Q: The target is nucleoid-associated protein DD621_01170, from the Terrabacteria group, and the stretch used here may be one domain of it. Its sequence is MYNKGFGMGGGNMQNLMRQAQKMQEEMMKQQKEAEEKLANTVLTASSGGGMVTVEITGDKKITAVKIKPEAVDPDDVEMLEDMVQACVNEAITKANELEKELKPNILGGM
The starting binder is a nanobody, numbered sequentially along the chain: DVQLQASGGGSVQAGGSLRLSCVASQNLPSDVVMGWYRQVPGSQRERVALIAGSIIKYAGSVEGRFTISRDNAKNSIYLQMNNLKPEDSAVYYCRALPGKFYWGQGTQVTVSS

Here is the predicted structure of the unmutated complex.
């Protein structure tokens, strides 16, 4: 006498619960590893042909802003402001793209 | 060094249109920042439009009437000016980074009532 694939129903249910718990633990481990990699990865963005550069972590902490002296024109502060804005926006975009790449897709069973 | 040449100015009546061009002497990097400025004698230079990556900004006085655009194949930016007003009369300059802060001679725009 047999049931769906195994000899007893109690054993089948316990095995299915163990498999589900193991999958959940694997997913949580992958999530933690992705978050650690994001925090430890530094990305760089630039504007104005390198006149302004920004360093950002994958979890979106800005760790440096570097401005070349040649980028500073006291008669055109707006240009410097716009270079910084463009640079920060690009840095955030790069961090978002890295997060999308590294985060597990729950629906895809990563 | 990058050199910029602005052109396309002229005289028009109010309500008219002009298209300004700014051509760079060398290929510009993808992270270049470029802009149009204008100056009336006796006043400070005013930024009219700017393009920096995906960012496009306009002065409030020209928003909805002017359009900045870039042609990477020609190392050029343009300023399409529609519905021109006498207040838009000025010498127009273009600027880019990287490159030296040169203003060049500019191009005169004159709008008559």
């Amino acid at each position: 006498m047999y049931n769906k694939g195994f000899g007893m129903g109690g054993g089948n249910m316990q095995n299915l619960m163990r498999q589900a718990q193991k999958m959940q633990e694997e997913m949580m481990k992958q999530q933690k590893e992705a978050e650690e990699k994001l925090a430890n990865t530094v990305l760089t963005a630039s504007s104005g042909g390198g006149m302004v550069t920004v360093e950002i972590t994958g979890d979106k902490k800005i760790t440096a802003v570097k401005i070349k002296p040649e980028a500073v024109d006291p008669d055109d502060v707006e240009m410097l402001e716009d270079m910084v804005q463009a640079c920060v926006n690009e840095a955030i975009t790069k961090a978002n793209e890295l997060e999308k790449e590294l985060k597990p897709n729950i629906l895809g069973g990563m | 060094d990058v050199q910029l040449q602005a052109s396309g100015g002229g005289s028009v009546q109010a309500g008219g249109s002009l298209r300004l061009s700014c051509v760079a002497s060398q290929n510009l990097p993808s992270d270049v920042v470029m802009g149009w400025y204008r100056q009336v004698p006796g006043s400070q230079r005013e930024r009219v439009a700017l393009i920096a990556g995906s960012i496009i900004k306009y002065a409030g006085s020209v928003e909805g009437r002017f359009t900045i655009s870039r042609d990477n194949a020609k190392n050029s930016i343009y300023l399409q000016m529609n519905n021109l007003k006498p207040e838009d009369s000025a010498v127009y300059y273009c600027r880019a980074l990287p490159g030296k802060f040169y203003w060049g001679q500019g191009t005169q725009v004159t709008v008559s009532s």
What does the binding site look like?

A: It is mostly helical. Target residues Glu70, Ala71, Glu78, Met79, Asp82, Met83, Gln85 and Ala86 lie in helices, Ser47 and Met51 in strands, and Gly48, Gly49, Val72, Asp73 and Asp76 in loops. So the surface mixes greasy patches, acidic side chains and a glycine-rich loop.

Q: How does the starting nanobody sit on it?

A: In the model, Asp31 in CDR1 hydrogen-bonds around Ser46 to Gly50, while Val33 lies against Met79 and Met83. In CDR2, Leu50 touches Met79 and Asp82, Ile55 covers Gln85 and Ala86, and Lys57 pairs with Asp82. In CDR3, Arg95 forms salt bridges with Asp73 and Asp76, Leu97 meets the two methionines, Pro98 rests on Gly48 and Gly49, and Phe101 sits by Glu70, Ala71 and Asp73. From the framework, Tyr37 reaches Asp76 and Arg47 pairs with Glu78 and Asp82.

Q: How are the replacements judged?

A: By computation alone: a structure prediction model supplies both the poses and the interface score that ranks each design, and no assay has tested any of them. Whether any of these nanobodies really binds is unknown.

Q: Take D31Y/P98T on the starting design. Is it tolerated without loss of affinity?

A: No, a large loss of affinity is predicted, and the starting design stays the best. Asp31 had a network of hydrogen bonds to the Ser46–Gly50 stretch, and Pro98 lay on Gly48 and Gly49. The model can't place the new version reliably, so its contacts can't be read. Tyrosine lacks aspartate's charge, which may matter, but the pair doesn't show which replacement does the harm.

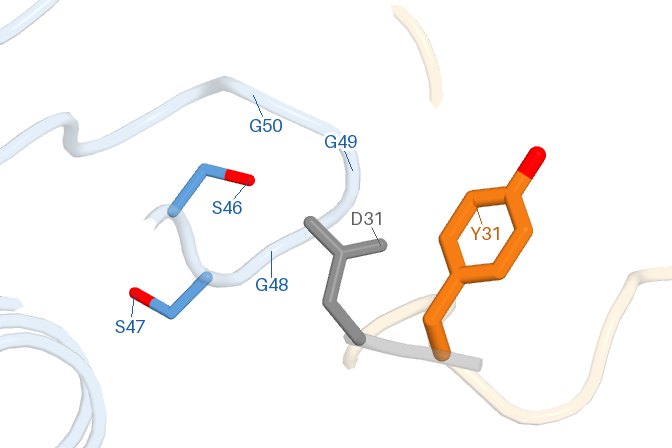
Close-up of D31Y near target residues Ser46, Ser47, Gly48, Gly49 and Gly50, with the old side chain gray, the new one orange and the target's residues blue. Dashes in these pictures mark polar contacts in a single prediction; only those that persist from model to model count as bonds in the text.

Q: Does the D31Y/F101H variant, again on the starting design, hold on to the target more tightly?

A: Seemingly not; its predicted grip loosens greatly, and the starting design is kept. Here the CDR1 change comes with one in CDR3, where Phe101 had contacted Glu70, Ala71 and Asp73. Again the model settles on no trustworthy pose. D31Y is common to both designs so far, but it has not been tried alone, so the blame stays open.

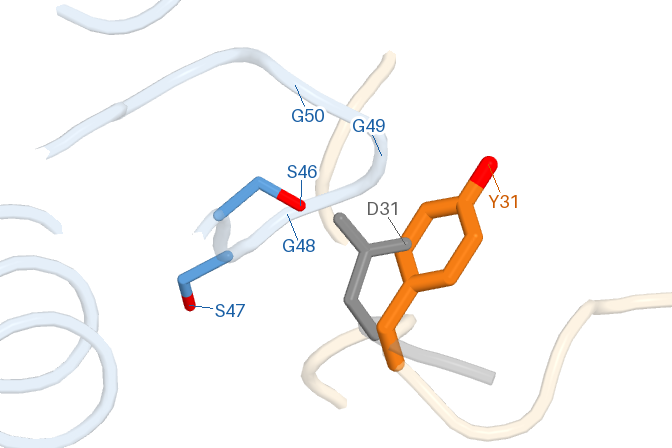
Close-up of D31Y, laid onto the earlier design's pose, with target residues Ser46, Ser47, Gly48, Gly49 and Gly50.

Q: In CDR2, does L50I help or hurt?

A: It helps, by prediction, and becomes the best design so far. Leu50 touched Met79 and Asp82; Ile50 keeps Met79 and gives up Asp82, which neighbouring Ala52 now contacts instead. The two side chains are equally greasy and alike in size, so the contacts don't really explain the gain.

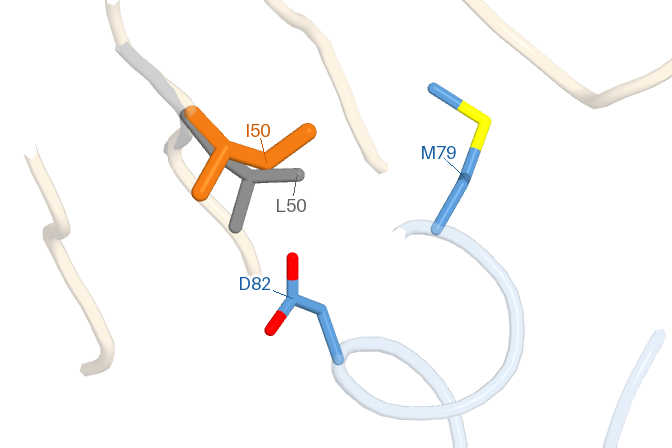
Close-up of L50I with target residues Met79 and Asp82.

Q: With Ile50 in place, how does V33H in CDR1 look for binding?

A: Poor; predicted binding deteriorates sharply, and the Ile50 design remains the best. Val33 sits against Met79 and Met83. Histidine is more polar, which probably suits that greasy spot less well, but the model gives no dependable pose for His33 to confirm it.

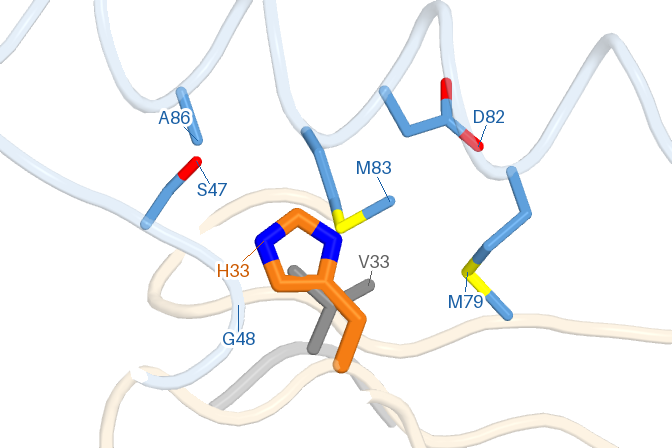
Close-up of V33H with target residues Ser47, Gly48, Met79, Asp82, Met83 and Ala86.

Q: Does R95K/P98S, in CDR3, strengthen the binding of the binder to the target?

A: Yes, the model expects stronger binding, and this pair is carried forward. Lys95 keeps everything Arg95 had: the salt bridges with Asp73 and Asp76 and the contact with Met79. Pro98 had no steady contact by this stage, and Ser98 only grazes Gly48 and Gly49. Nearby, Leu97 gains Met51 and Gly99 gains a backbone hydrogen bond with Gly48, while Ala52 loses Asp82. The positive charge is evidently preserved, but the gain can't be assigned to either replacement.

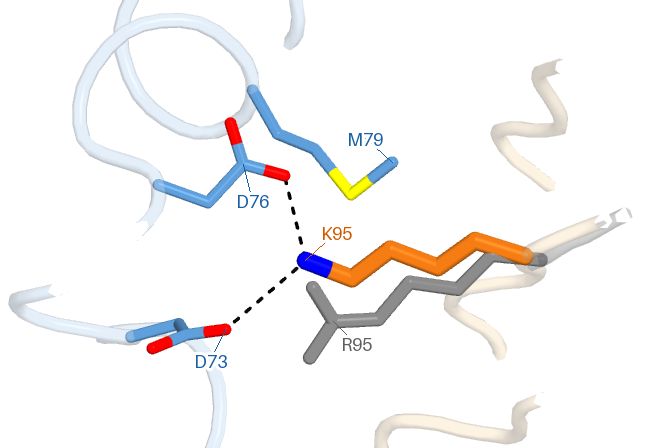
Close-up of R95K with target residues Asp73, Asp76 and Met79.

Q: Say whether I55S, in CDR2, raises binding on the best design so far.

A: It doesn't; it lowers predicted binding by a wide margin, so Ile55 stays. The isoleucine covered Gln85 and Ala86, whereas Ser55 has no lasting contact with the target. Serine is smaller and more polar, which likely leaves that patch uncovered.

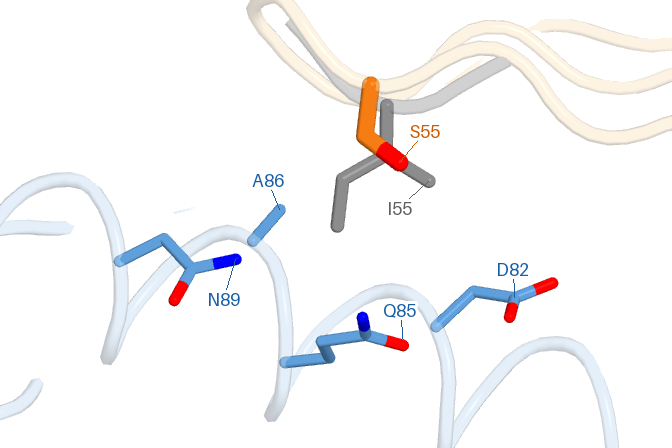
Close-up of I55S with target residues Asp82, Gln85, Ala86 and Asn89.

Q: Is D31M/S98D tolerated without loss of affinity?

A: No, some affinity is predicted to be lost, and the best design so far is unchanged. Met31 keeps the backbone hydrogen bond with Gly48 but loses the side-chain hydrogen bonds Asp31 made, touching Ser47, Ala86 and Glu90 instead. Asp98 brushes Gly48 and Gly49 much as Ser98 did. Methionine can't replace aspartate's polar bonds, a plausible part of the loss, though the two changes are not separated.

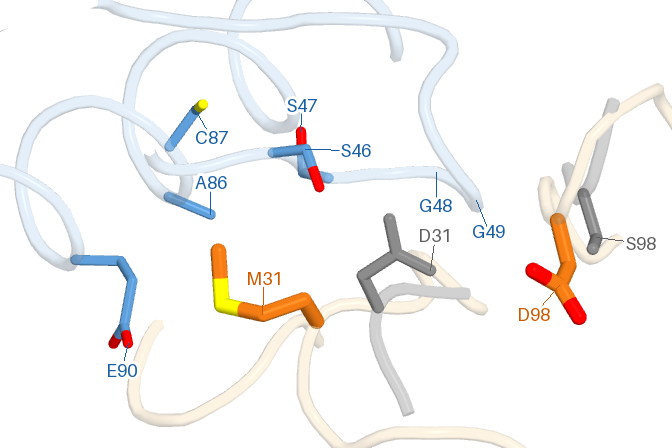
Close-up of D31M/S98D with target residues Ser46, Ser47, Gly48, Gly49, Ala86, Cys87 and Glu90.

Q: Back at position 55, does the I55T variant hold on to the target more tightly?

A: Seemingly not; its predicted grip loosens, though less drastically than with serine, and Ile55 is kept. Thr55 still covers Gln85 and Ala86 and even adds a hydrogen bond to Asn89. That extra bond doesn't rescue it, perhaps because threonine is less greasy than isoleucine.

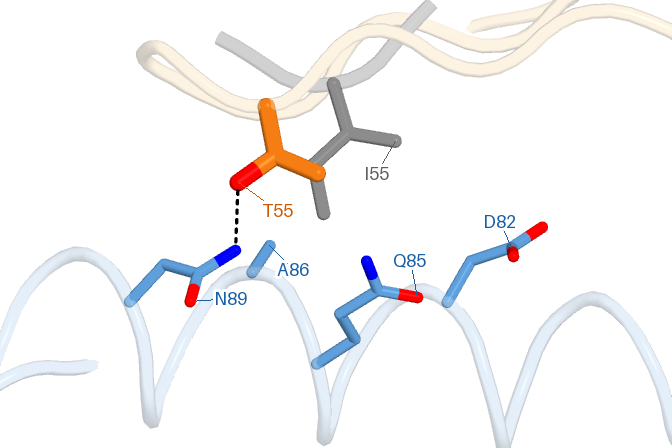
Close-up of I55T with target residues Asp82, Gln85, Ala86 and Asn89.

Q: Still in CDR2, does A52F help or hurt?

A: It helps, according to the model, and Phe52 joins the best design so far. Ala52 only skimmed Asp82 and Ala86; Phe52 rests firmly on both and on Met83. Lys57 also regains contact with Asp82. In exchange, Asp31 gives up Ser46 and Ser47 but gains a backbone hydrogen bond with Gly49. The likeliest reason is size: a large aromatic ring covers more of this surface than a methyl group.

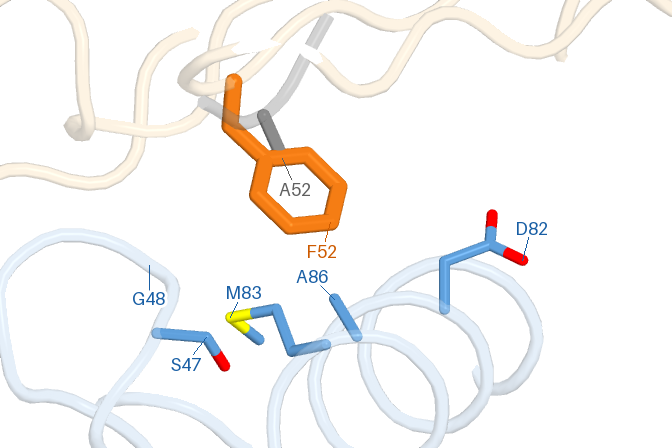
Close-up of A52F, the old binder laid onto the new pose, with target residues Ser47, Gly48, Asp82, Met83 and Ala86.

Q: How does K95Y, in CDR3, look for binding?

A: Poor; predicted binding drops heavily, and Lys95 stays. It held salt bridges with Asp73 and Asp76 and touched Met79. Tyrosine carries no positive charge to answer those two acids, which probably counts against it, although no reliable pose is available to show what it does instead.

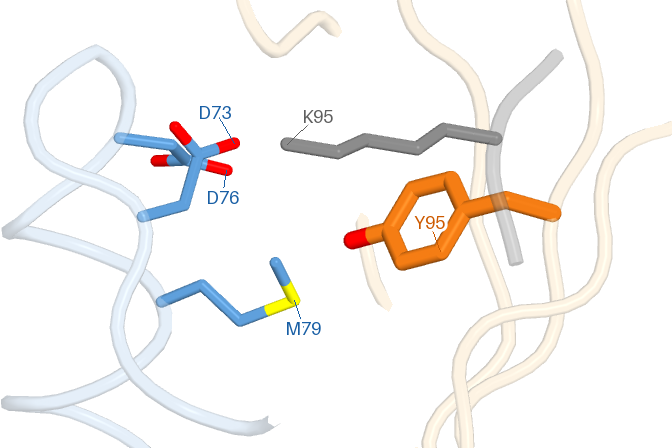
Close-up of K95Y with target residues Asp73, Asp76 and Met79.

Q: Does F52I strengthen the binding of the binder to the target?

A: No, binding is predicted to get weaker, so Phe52 remains. Ile52 still meets Asp82 and Met83 but loses Ala86, while Asp31 picks up a contact with Gly49. Isoleucine is greasy too, but smaller and not aromatic, so it probably covers less.

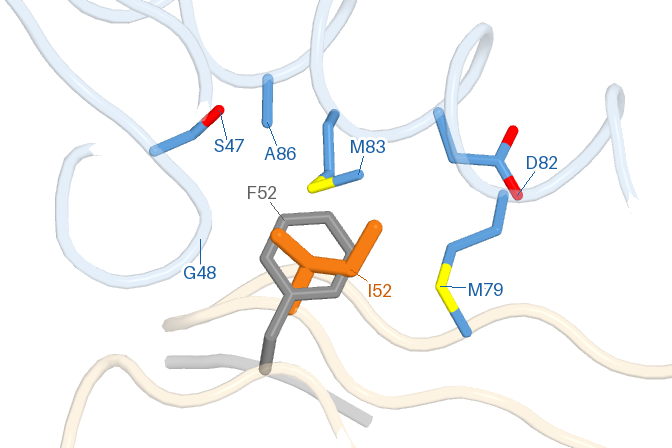
Close-up of F52I with target residues Ser47, Gly48, Met79, Asp82, Met83 and Ala86.

Q: Say whether V33A/K57R, spanning CDR1 and CDR2, raises binding.

A: It doesn't; it lowers predicted binding severely, and the best design so far stands. Ala33 keeps Met79 but loses Met83, as expected of a smaller side chain. Arg57 still lies against Asp82 but loses Lys57's hydrogen bond to Gln85. Either loss could contribute, and nothing here separates them.

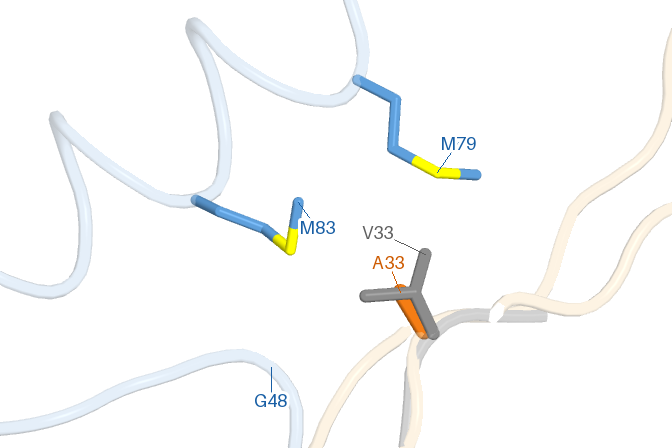
Close-up of V33A with target residues Gly48, Met79 and Met83.

Q: Is D31P, this time a single change in CDR1, tolerated without loss of affinity?

A: No, a large loss of affinity is predicted, and Asp31 is retained. Its backbone hydrogen bond with Gly49 disappears, and Pro31 has no steady contact at all. Val32 moves onto Gly48 and Gly49, but Val33 loses Met83 and Leu97 loses Met79. Proline's rigid ring restricts the backbone, which may be why the loop settles differently.

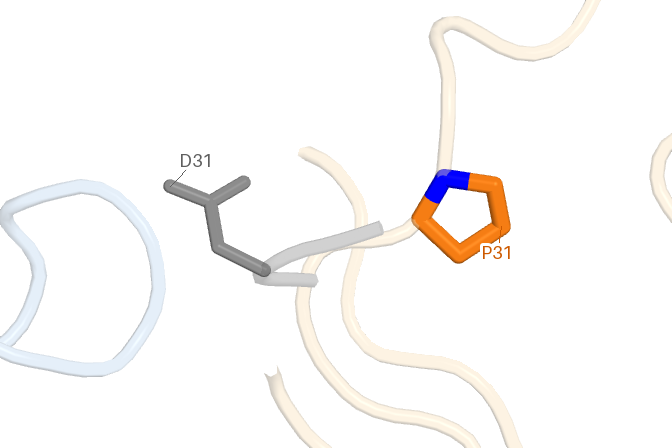
Close-up of D31P, the old binder laid onto the new pose, with no target residue close enough to be drawn.

Q: Does the F101K variant, in CDR3, hold on to the target more tightly?

A: Seemingly not; its grip is predicted to loosen, and Phe101 stays. The phenylalanine touched Ala71, Val72, Asp73 and Met79. Lys101 gains a salt bridge with Asp73 but keeps none of the other three. One new charge pair apparently doesn't repay the lost greasy contact.

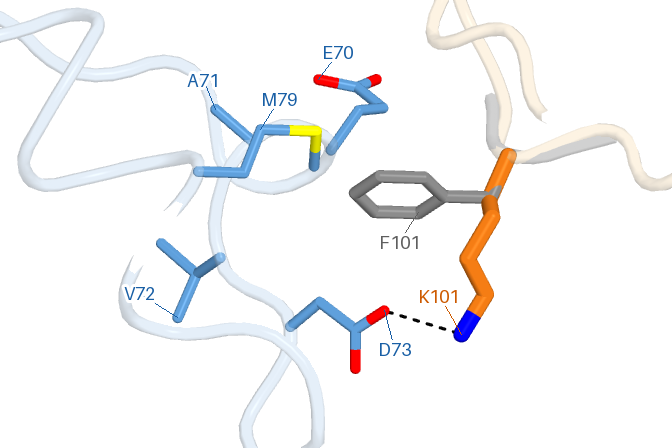
Close-up of F101K with target residues Glu70, Ala71, Val72, Asp73 and Met79.

Q: Does L97A, also in CDR3, help or hurt?

A: Neither, by prediction; the design ranks level with the best so far, which is kept. Leu97 lay on Met51, Ala71, Met79 and Met83, and the much smaller Ala97 only grazes the methionines and the glycine loop. Phe52 loses Met83 and Ile55 loses Ala86 as well. Asp31, however, regains hydrogen bonds to Ser46 and to the backbone of Ser47, which may offset those losses.

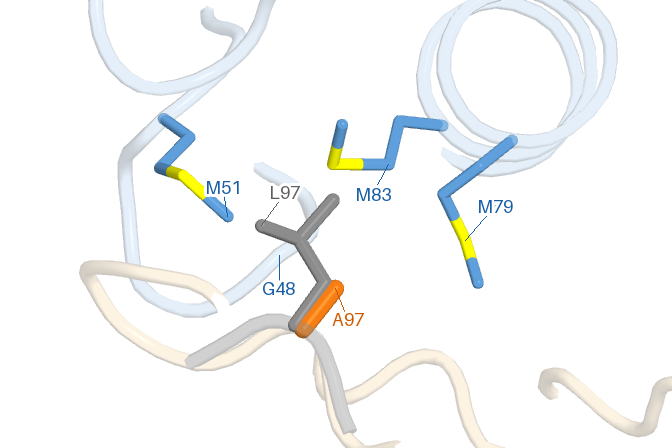
Close-up of L97A, the old binder laid onto the new pose, with target residues Gly48, Met51, Met79 and Met83.

Q: How does I50L/F52M, in CDR2, look for binding?

A: Unremarkable, with predicted binding unchanged, so the best design so far is not replaced. Leu50 contacts Met79, where Ile50 had only brushed Asp82. Met52 keeps Met83 and adds Gly48 but loses Asp82 and Ala86, and Val33 loses Met83. Methionine is also large and greasy, which may be why it serves, but the pair hides any opposing effects.

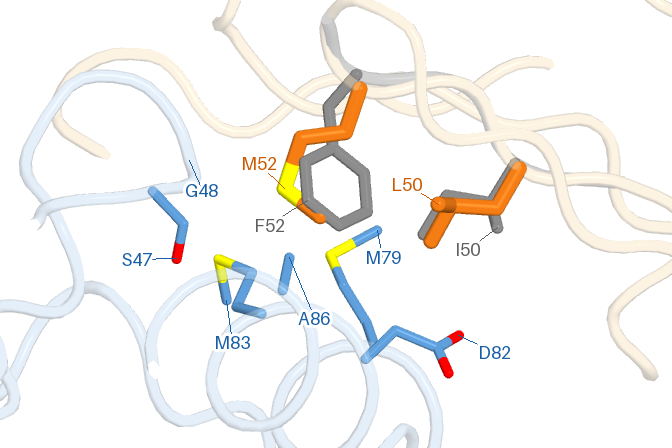
Close-up of I50L/F52M with target residues Ser47, Gly48, Met79, Asp82, Met83 and Ala86.

Q: Does I50L alone strengthen the binding of the binder to the target?

A: No, binding is predicted to stay about the same, and Ile50 is kept. Leu50 touches Met79 and Asp82, and Val33 gains Gly48, yet the extra contacts bring no predicted gain. The opposite swap helped earlier, before the changes at 52, 95 and 98, so the preference seems to depend on its surroundings.

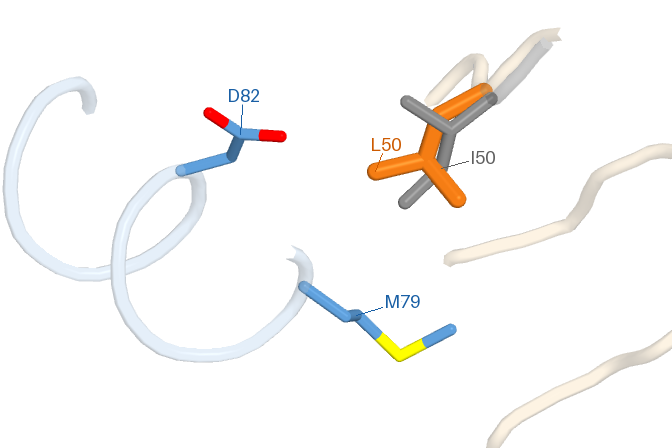
Close-up of I50L with target residues Met79 and Asp82.

Q: Which design is the overall best, then?

A: The one carrying L50I, A52F, R95K and P98S. It is predicted to bind far better than the starting design, with moderate confidence in its modelled interface. Its sequence is DVQLQASGGGSVQAGGSLRLSCVASQNLPSDVVMGWYRQVPGSQRERVAIIFGSIIKYAGSVEGRFTISRDNAKNSIYLQMNNLKPEDSAVYYCKALSGKFYWGQGTQVTVSS

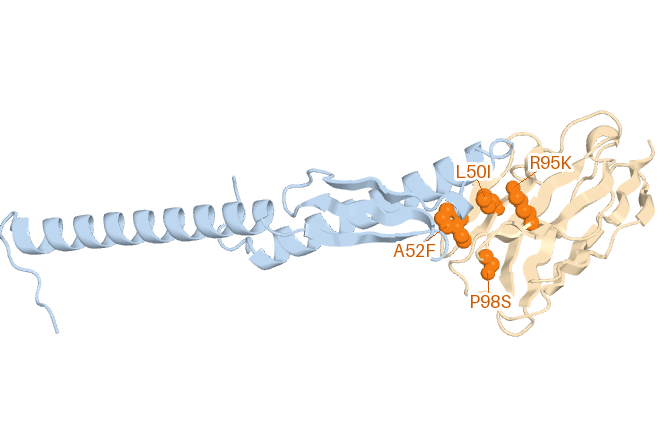
The whole final complex, with the target pale blue, the binder pale orange and the side chains that differ from the start as orange spheres.

Q: What does this target want from a binder?

A: The predictions favor greasy side chains over the helical patch, with positive charge facing its acids. Position 55 wants isoleucine over Gln85 and Ala86; threonine is worse and serine much worse. Position 52 favors a large greasy side chain on Met83 and its neighbours: phenylalanine beats alanine and isoleucine, and methionine holds level when paired with I50L. Position 101 favors phenylalanine over lysine, despite the acid nearby. Valine at 33 suits Met79 and Met83; histidine fares much worse, while alanine was tried only alongside K57R.

Position 95 wants a positive charge for Asp73 and Asp76: lysine serves, tyrosine does not. Lys57, Arg47 and Tyr37 also face acidic residues in the model, but the last two were never varied and Lys57 never alone.

At 31, aspartate is the safe choice beside the Ser46–Gly50 stretch. Proline is the clear thing to avoid, while tyrosine and methionine did badly only in company. Some positions are forgiving: 50 accepts isoleucine or leucine in the final setting, and 97 accepts alanine. Position 98 remains unsettled, since serine, threonine and aspartate each arrived with another change. Above all, the predictions warn against trading greasy cover for a single new polar bond, as I55T and F101K both did.